The target is the C1q domain of human Otolin-1.

Target sequence: ARVPRSAFSAGLSKPFPPPNIPIKFEKILYNDQGNYSPVTGKFNCSIPGTYVFSYHITVRGRPARISLVAQNKKQFKSRETLYGQEIDQASLLVILKLSAGDQVWLEVSKDWNGVYVSAEDDSIFTGFLLYPEETS

Starting minibinder sequence: MKVEVLNAVVEGDSVIVQFIDKDTDEYYVAKIIIKNAALMEKLREDNYDEEEYEKLKKYVKEILEKYEDKISKEAVYDESRGYWIVTIEE

Structure prediction before any mutation:
């Protein structure tokens, strides 16, 4: 019997993504099951179950207010109040129960939009299935 | 063109700027390479709090508006980084 799998890790390639739409992580590090779309910026749940999501986002220039959006309303925010040329990181790790068809993505706010990436500084979005929902 | 600067970061001899063209409501990101050392040093001055950061954004806005014609004619798009690149000589 096969163990169900669903996992992705993707990195940002373009600094200062547009606010209030899904951030597109175009640098695919792992996406073997194809559930993350770099075109839409969304993870699409195919296997219902309990998932782990994390992001580690480089912040520069202006603070960043990053929201993790799940189709069923779970929005989590982190914020750094760094101004200027210093570099810091905004991060979150969360466990979510998802149904098939649910989507998860990240957005940055317009006012607090300091999401960055450079050759030296990565910004990564990751998710994976921890436990599939039991079927009986 | 009228611009609203959303973010600006000094990186080496360049500034990376996110801005909105207020006439079209379109978002842009540009890397502006600054060859004038005095101008570049001014861009590196005091921006450690919100007040100084707003001054930096205002100065970058003035540069974008002053050099609009040069930017529109000479900027080259970097598809991998998602921004326009232009060099400002003295």
């Amino acid at each position: 019997a096969r163990v169900p799998r669903s996992a992705f890790s993707a990195g940002l390639s373009k600094p200062f993504p547009p606010p209030n739409i899904p951030i597109k992580f175009e640098k695919i590090l792992y996406n073997d099951q194809g559930n993350y779309s770099p075109v839409t910026g969304k993870f699409n749940c195919s296997i219902p179950g309990t998932y782990v999501f994390s992001y580690h986002i480089t912040v520069r220039g202006r603070p960043a207010r990053i929201s993790l959006v799940a189709q069923n309303k779970k929005q989590f925010k982190s914020r750094e109040t760094l101004y200027g040329q210093e570099i810091d990181q905004a991060s979150l790790l969360v466990i979510l129960k998802l149904s098939a068809g649910d989507q998860v993505w990240l957005e940055v706010s317009k006012d607090w939009n300091g999401v960055y990436v450079s050759a030296e500084d990565d910004s990564i979005f990751t998710g994976f299935l921890l436990y599939p929902e039991e079927t009986s | 063109m009228k611009v609203e600067v959303l973010n600006a970061v000094v990186e080496g001899d360049s500034v990376i700027v996110q801005f909105i063209d207020k006439d079209t409501d379109e978002y842009y990101v540009a890397k502006i390479i600054i060859k004038n050392a005095a101008l570049m040093e001014k861009l590196r001055e005091d921006n450690y709090d919100e007040e100084e950061y707003e001054k930096l954004k205002k100065y970058v806005k003035e540069i974008l508006e002053k050099y609009e014609d040069k930017i529109s004619k000479e900027a080259v798009y970097d598809e991998s980084r998602g921004y326009w690149i232009v060099t400002i000589e003295e």

All structures and mutation effects described here are inferred from computer predictions, not measured.

The starting design is the first template, the best design so far, on which each trial builds. What does L56K do to a helix 2 leucine that grazes the target's Gln85? Computed binding goes down. The lysine finds no stable partner, and binder Val10 loses its backbone hydrogen bond and packing with Gln85, which may outweigh new contacts elsewhere.

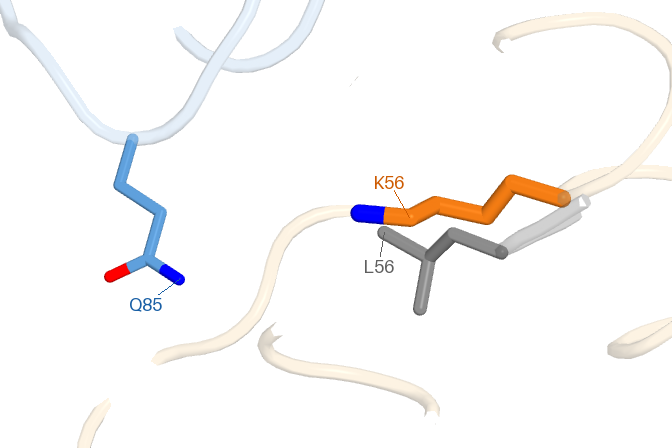
L56K near target Gln85, with the old side chain gray, the new one orange and target residues blue. The close-ups each come from a single predicted structure, whose polar contacts are dashed; the text follows the consensus of the predictions, so the two can differ.

Binder Tyr48, in a loop, brushes the target's Tyr83. How does Y48K fare? Computed binding probably goes down. Lysine keeps the same faint contact, and the scattered changes elsewhere offer no clear explanation.

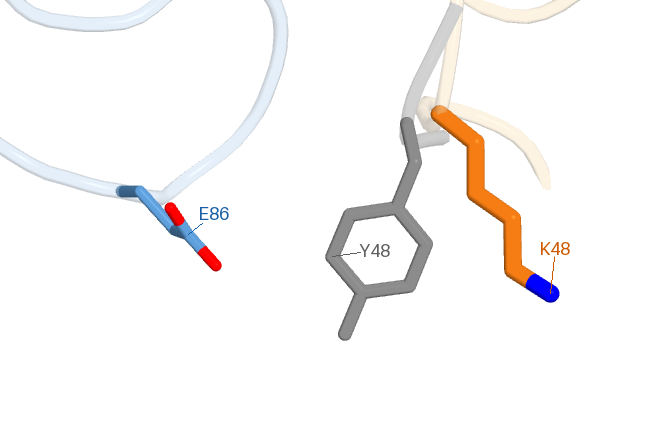
Y48K with target Glu86.

On strand 3, binder Tyr27 rests against target Pro19. What follows from Y27H? Computed binding drops, and the binder can no longer be placed reliably. Aromatic rings stack well on proline, and the smaller, more polar histidine may do this less effectively.

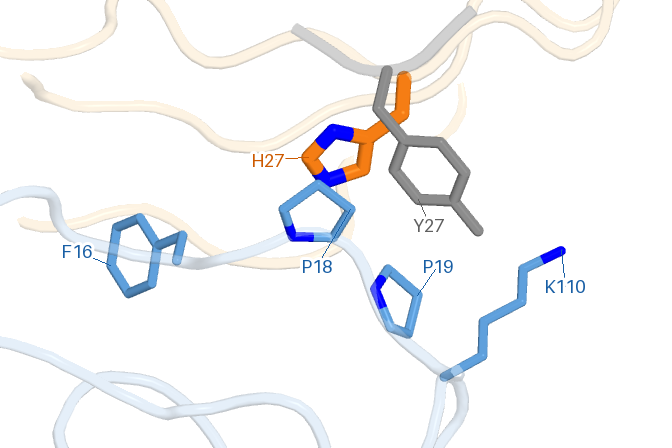
Y27H with target Phe16, Pro18, Pro19 and Lys110.

What about four loop mutations, K2N+N47D+Y48V+R81Y? Binder Lys2 has no lasting contact, Asn47 skims target Tyr83, Gly84 and Gln85, Tyr48 skims that same tyrosine, and Arg81 hydrogen-bonds to the backbone of target Val117. Together they lower computed binding. The binder's placement is uncertain, and no single mutation can be blamed.

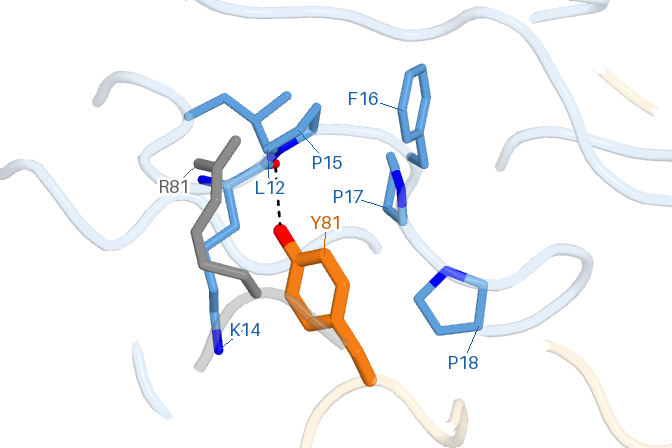
R81Y near target Lys14, Pro15 and Phe16, with the old binder laid onto the new pose.

Binder Gly82, on strand 5, lies just within reach of target Lys14. What does G82E bring? Computed binding falls sharply, with no dependable pose. Although glutamate could in principle pair with lysine, this position may need glycine's small size or backbone freedom.

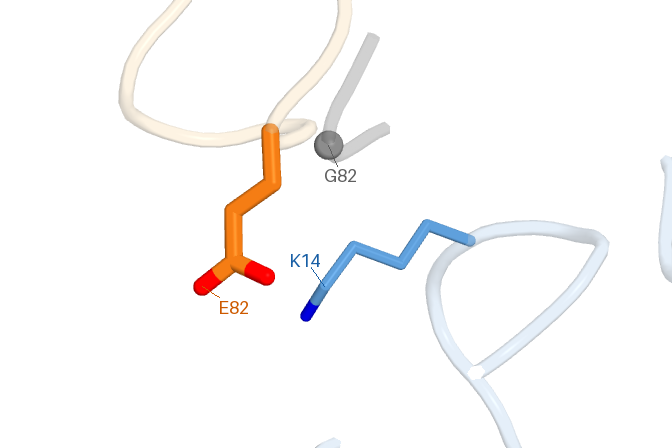
G82E with target Lys14.

How does the template respond to I20W+V29W+Y48R+R81Q? Binder Ile20 and Tyr48 lightly touch target Lys110 and Tyr83 respectively, Val29 sits against target Phe16, and Arg81 bonds to the target's Val117 backbone. Computed binding goes down. The new Trp29 reaches target Lys14, Pro15 and Pro18, but neither it nor binder Ile16 now covers Phe16, and binder Glu11 loses its salt bridge to target Arg60. Those losses plausibly outweigh the gains, though the four mutations cannot be separated.

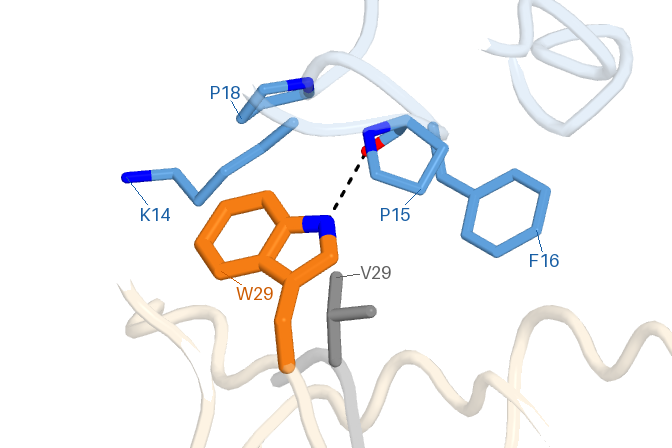
V29W with target Lys14, Pro15, Phe16 and Pro18.

Binder Glu50, on helix 2, leans on target Tyr83. What is the effect of E50L? Computed binding stays about level, and the template is kept. Leucine leans on the same ring, suggesting that this contact does not need a charge.

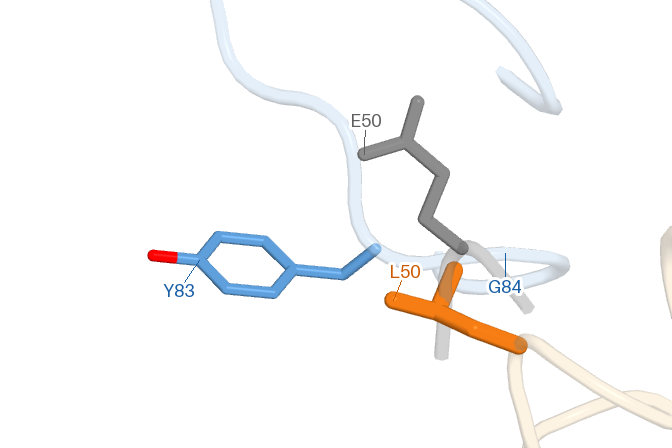
E50L near target Tyr83 and Gly84, with the old binder overlaid on the new pose.

What happens when N47T alters the loop asparagine that skims target Tyr83, Gly84 and Gln85? Computed binding goes far down, and no reliable pose emerges. Such light contacts hardly explain this; perhaps threonine, branched close to the backbone, distorts the loop.

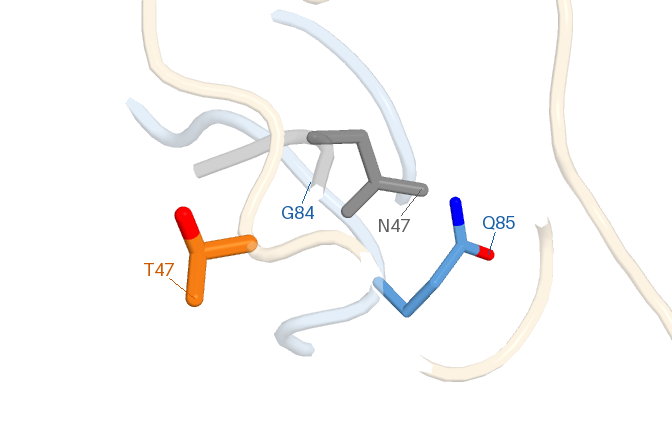
N47T with target Gly84 and Gln85.

Binder Asn7 lies against target Phe16, Gly61 and Arg62, hydrogen-bonding to the Arg62 backbone and to Asn113. Binder Gln18 bonds to Asn113 and the Phe16 backbone and, like Val29, touches Phe16, while Glu50 meets target Tyr83. Where does N7H+Q18Y+V29T+E50L lead? Computed binding is little changed, so the template stays. The binder, however, adopts another pose, with His7 and Tyr18 against target Ser46. A similar outcome can thus conceal a different interface.

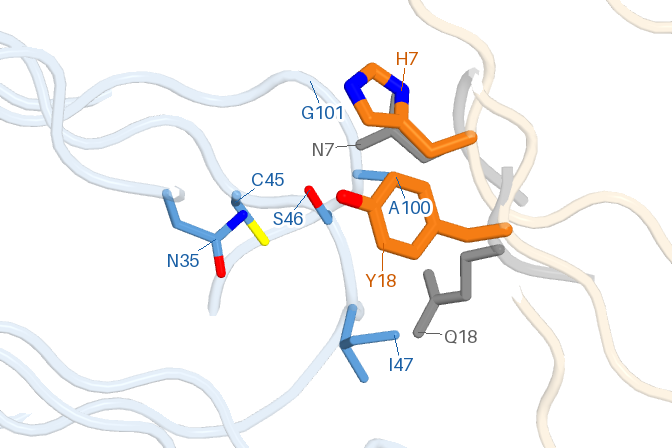
N7H+Q18Y near target Ser46 and Ala100, with the old binder laid onto the new pose.

What comes of N7I+V9W+E11K+Y53N? Besides Asn7, this replaces Val9, which touches target Phe16 and Arg60; Glu11, which pairs with Arg60 and hydrogen-bonds to target Tyr116; and Tyr53, which covers target Gly61, Arg62 and Tyr83. Computed binding plunges, leaving the pose unresolved. Putting lysine near Arg60 is one possible cause among several.

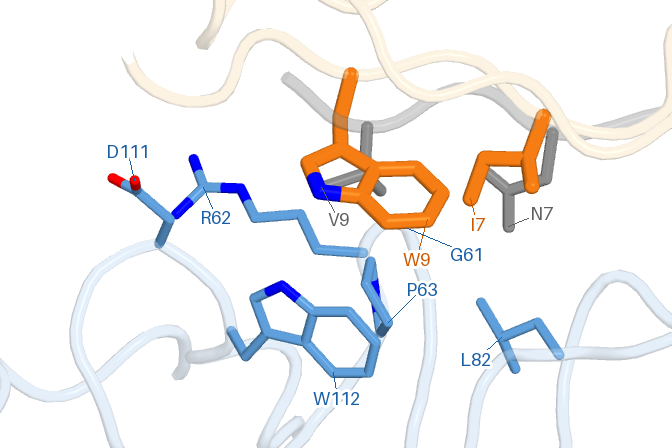
N7I+V9W near target Gly61, Arg62 and Trp112, with the old binder overlaid on the new pose.

And K2R+N47G+Y53F+K57L? Binder Lys2 has no regular partner, Asn47 skims the target's Tyr83 loop, Tyr53 covers target Gly61, Arg62 and Tyr83, and Lys57 sits near the similarly positive Arg62. Computed binding goes up slightly, and this becomes the template. Phe53 keeps the tyrosine's packing, Leu57 grazes Arg62, and the backbone of binder Leu6 gains a hydrogen bond to that arginine. Relief of charge repulsion is a likely contributor, though no trial isolates it.

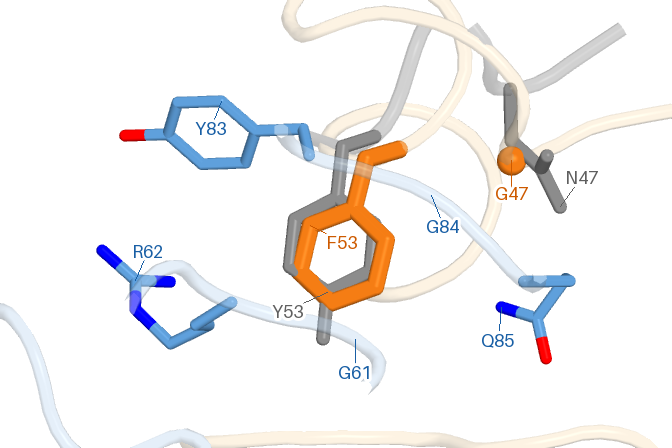
Y53F+N47G with target Gly61, Arg62, Tyr83, Gly84 and Gln85.

In this template, Ile20 on strand 2 makes no consistent contact with the target. What does I20E do? Computed binding rises, and the mutation is carried forward. Glu20 forms a salt bridge with target Lys110, which also pairs with binder Glu4. The gain probably comes from giving that lysine a second acidic partner.

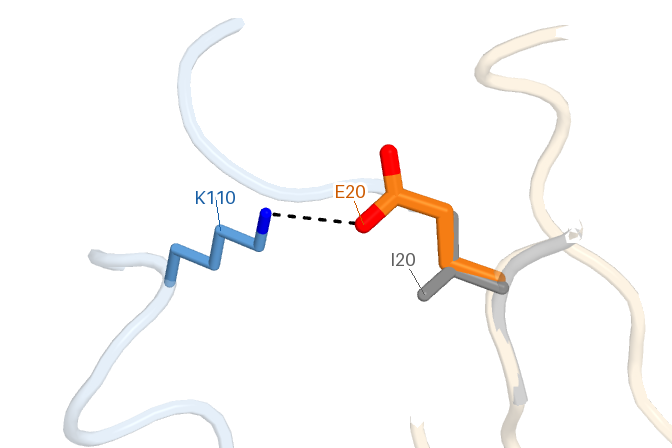
I20E with target Lys110.

The binder's Gly47 lightly touches target Tyr83 and Gly84. How does G47D turn out? Computed binding holds about steady, and glycine stays. Aspartate fits against Gly84 and hydrogen-bonds to target Gln85, but binder Asn7 and Glu50 each lose an interaction, which may cancel the benefit.

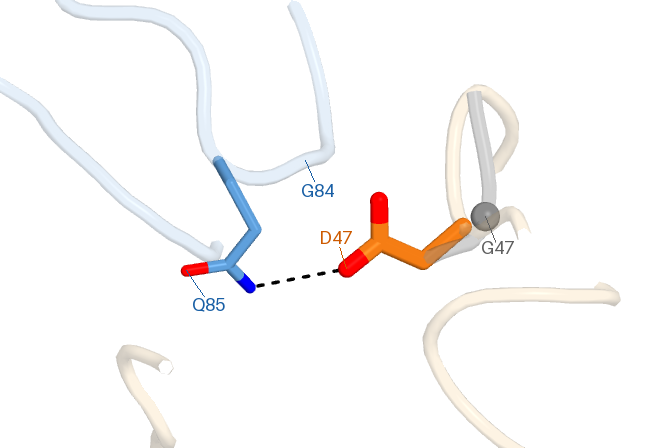
G47D with target Gly84 and Gln85.

What of I32L, at a strand 3 position with no lasting target contact? Computed binding edges up, and Leu32 joins the template. Leucine has no stable target partner either, so the contacts do not explain the gain.

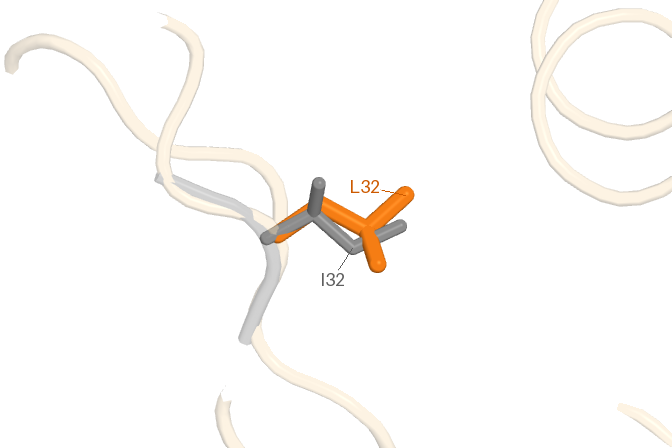
I32L, with no target residue close enough to be drawn.

What happens when Y27Q replaces the binder ring resting on target Pro19? Computed binding goes down steeply. Glutamine only grazes Pro19 and Lys110, binder Glu4 loses its salt bridge, and binder Gln18 loses its bond to the target's Phe16 backbone. Taken with Y27H, this suggests that the broad tyrosine ring steadies this side of the interface.

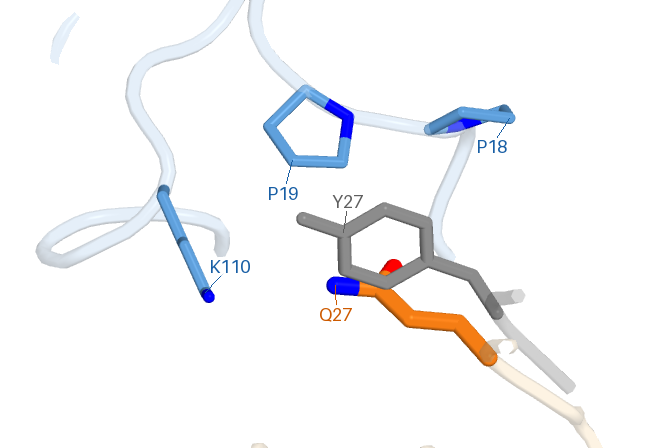
Y27Q with target Pro18, Pro19 and Lys110.

Binder Glu4 and Glu20 both pair with target Lys110, while Leu56 brushes target Gln85 and Ser80 brushes target Ser13 and Lys14. How does E4Q+E20Y+L56F+S80Q fare? A large fall in computed binding follows, with no trustworthy placement. Removing both acids is a plausible cause, but the other two mutations may contribute.

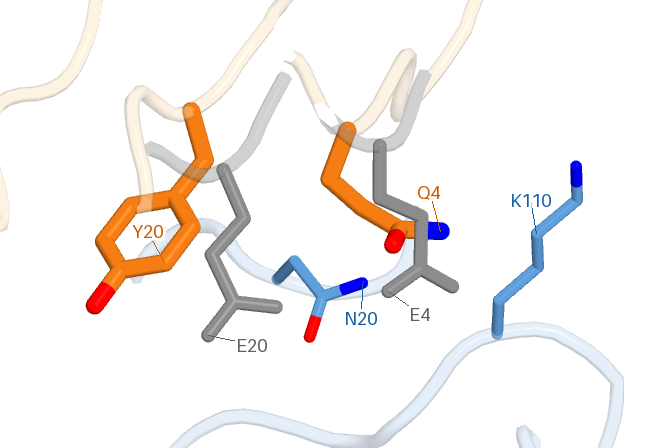
E4Q+E20Y near target Asn20 and Lys110, with the old binder laid onto the new pose.

What does Y48K do in the present template, where Tyr48 still skims target Tyr83? Computed binding dips slightly, in line with the earlier probable decline. Lysine just reaches target Tyr83 and Glu86 without forming a salt bridge, and binder Phe53 loses contact with target Gly84, a possible reason for the dip.

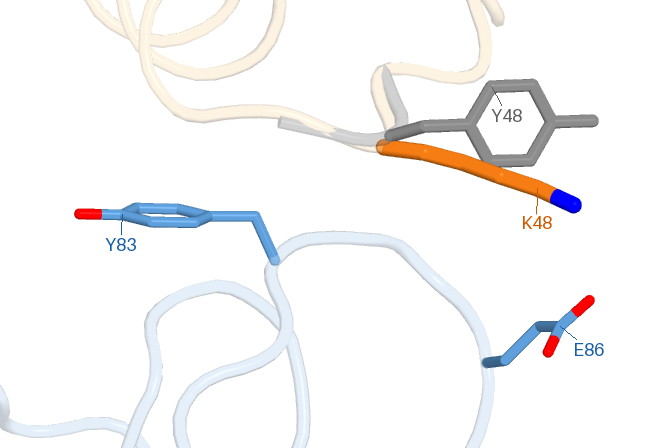
Y48K with target Tyr83 and Glu86.

On strand 1, binder Glu11 makes a salt bridge with target Arg60 and a hydrogen bond with target Tyr116. What results from E11L? Computed binding drops a long way, and the pose becomes uncertain. Leucine can make neither polar interaction, which probably accounts for the loss.

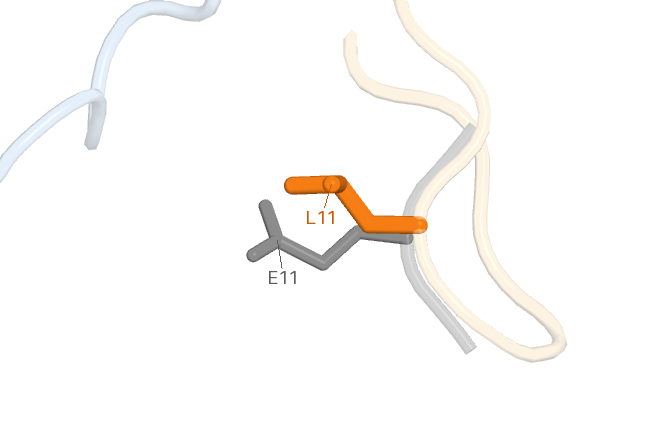
E11L, with the old binder overlaid on the new pose and no target residue close enough to be drawn.

How about E11D, which gives that partner of Arg60 and Tyr116 the same charge on a shorter side chain? Computed binding goes down. Aspartate holds no stable contact with the target, so the position appears to need glutamate's reach as well as its charge.

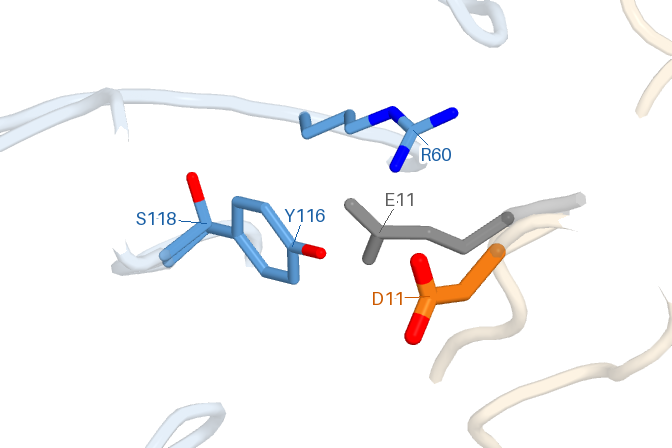
E11D with target Arg60, Tyr116 and Ser118.

The best design overall carries K2R+I20E+I32L+N47G+Y53F+K57L. Its computed binding is far above that of the starting design, and its interface is predicted with moderate confidence.

Final sequence: MRVEVLNAVVEGDSVIVQFEDKDTDEYYVAKLIIKNAALMEKLREDGYDEEEFEKLLKYVKEILEKYEDKISKEAVYDESRGYWIVTIEE

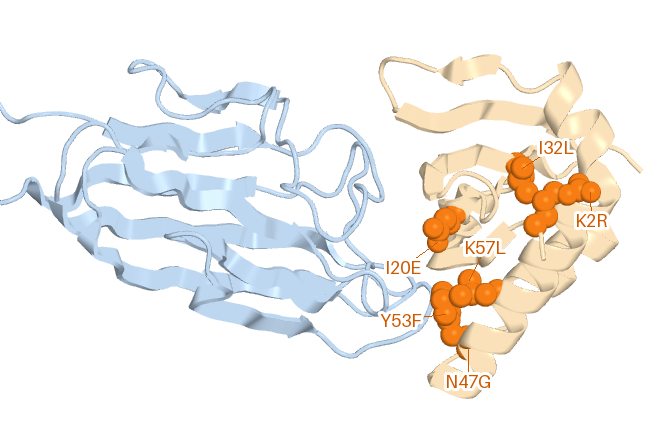
The final complex, with the target pale blue, the binder pale orange and side chains that differ from the start as orange spheres.

The predictions favor a binder that meets the positive charges on this target's loops with acids: Glu11 for target Arg60, Glu4 and Glu20 for target Lys110, and Glu54, never varied here, for target Arg62. They also favor tyrosine at binder position 27, against target Pro19. In the model, binder Val9, Ile16 and Val29 gather on target Phe16, while Asn7 and Gln18 hydrogen-bond to the target's backbone. An aromatic ring at binder position 53 and an uncharged residue at 57 appear to suit the surface around Arg62, though that evidence comes from combined mutations.

The predictions disfavor shortening or neutralizing binder Glu11, putting smaller polar residues in place of Tyr27, and introducing lysine at 48 or 56. Even lightly touching binder positions call for care: 47 accepts glycine or aspartate but fares badly with threonine, and 82 does much better as glycine than as glutamate.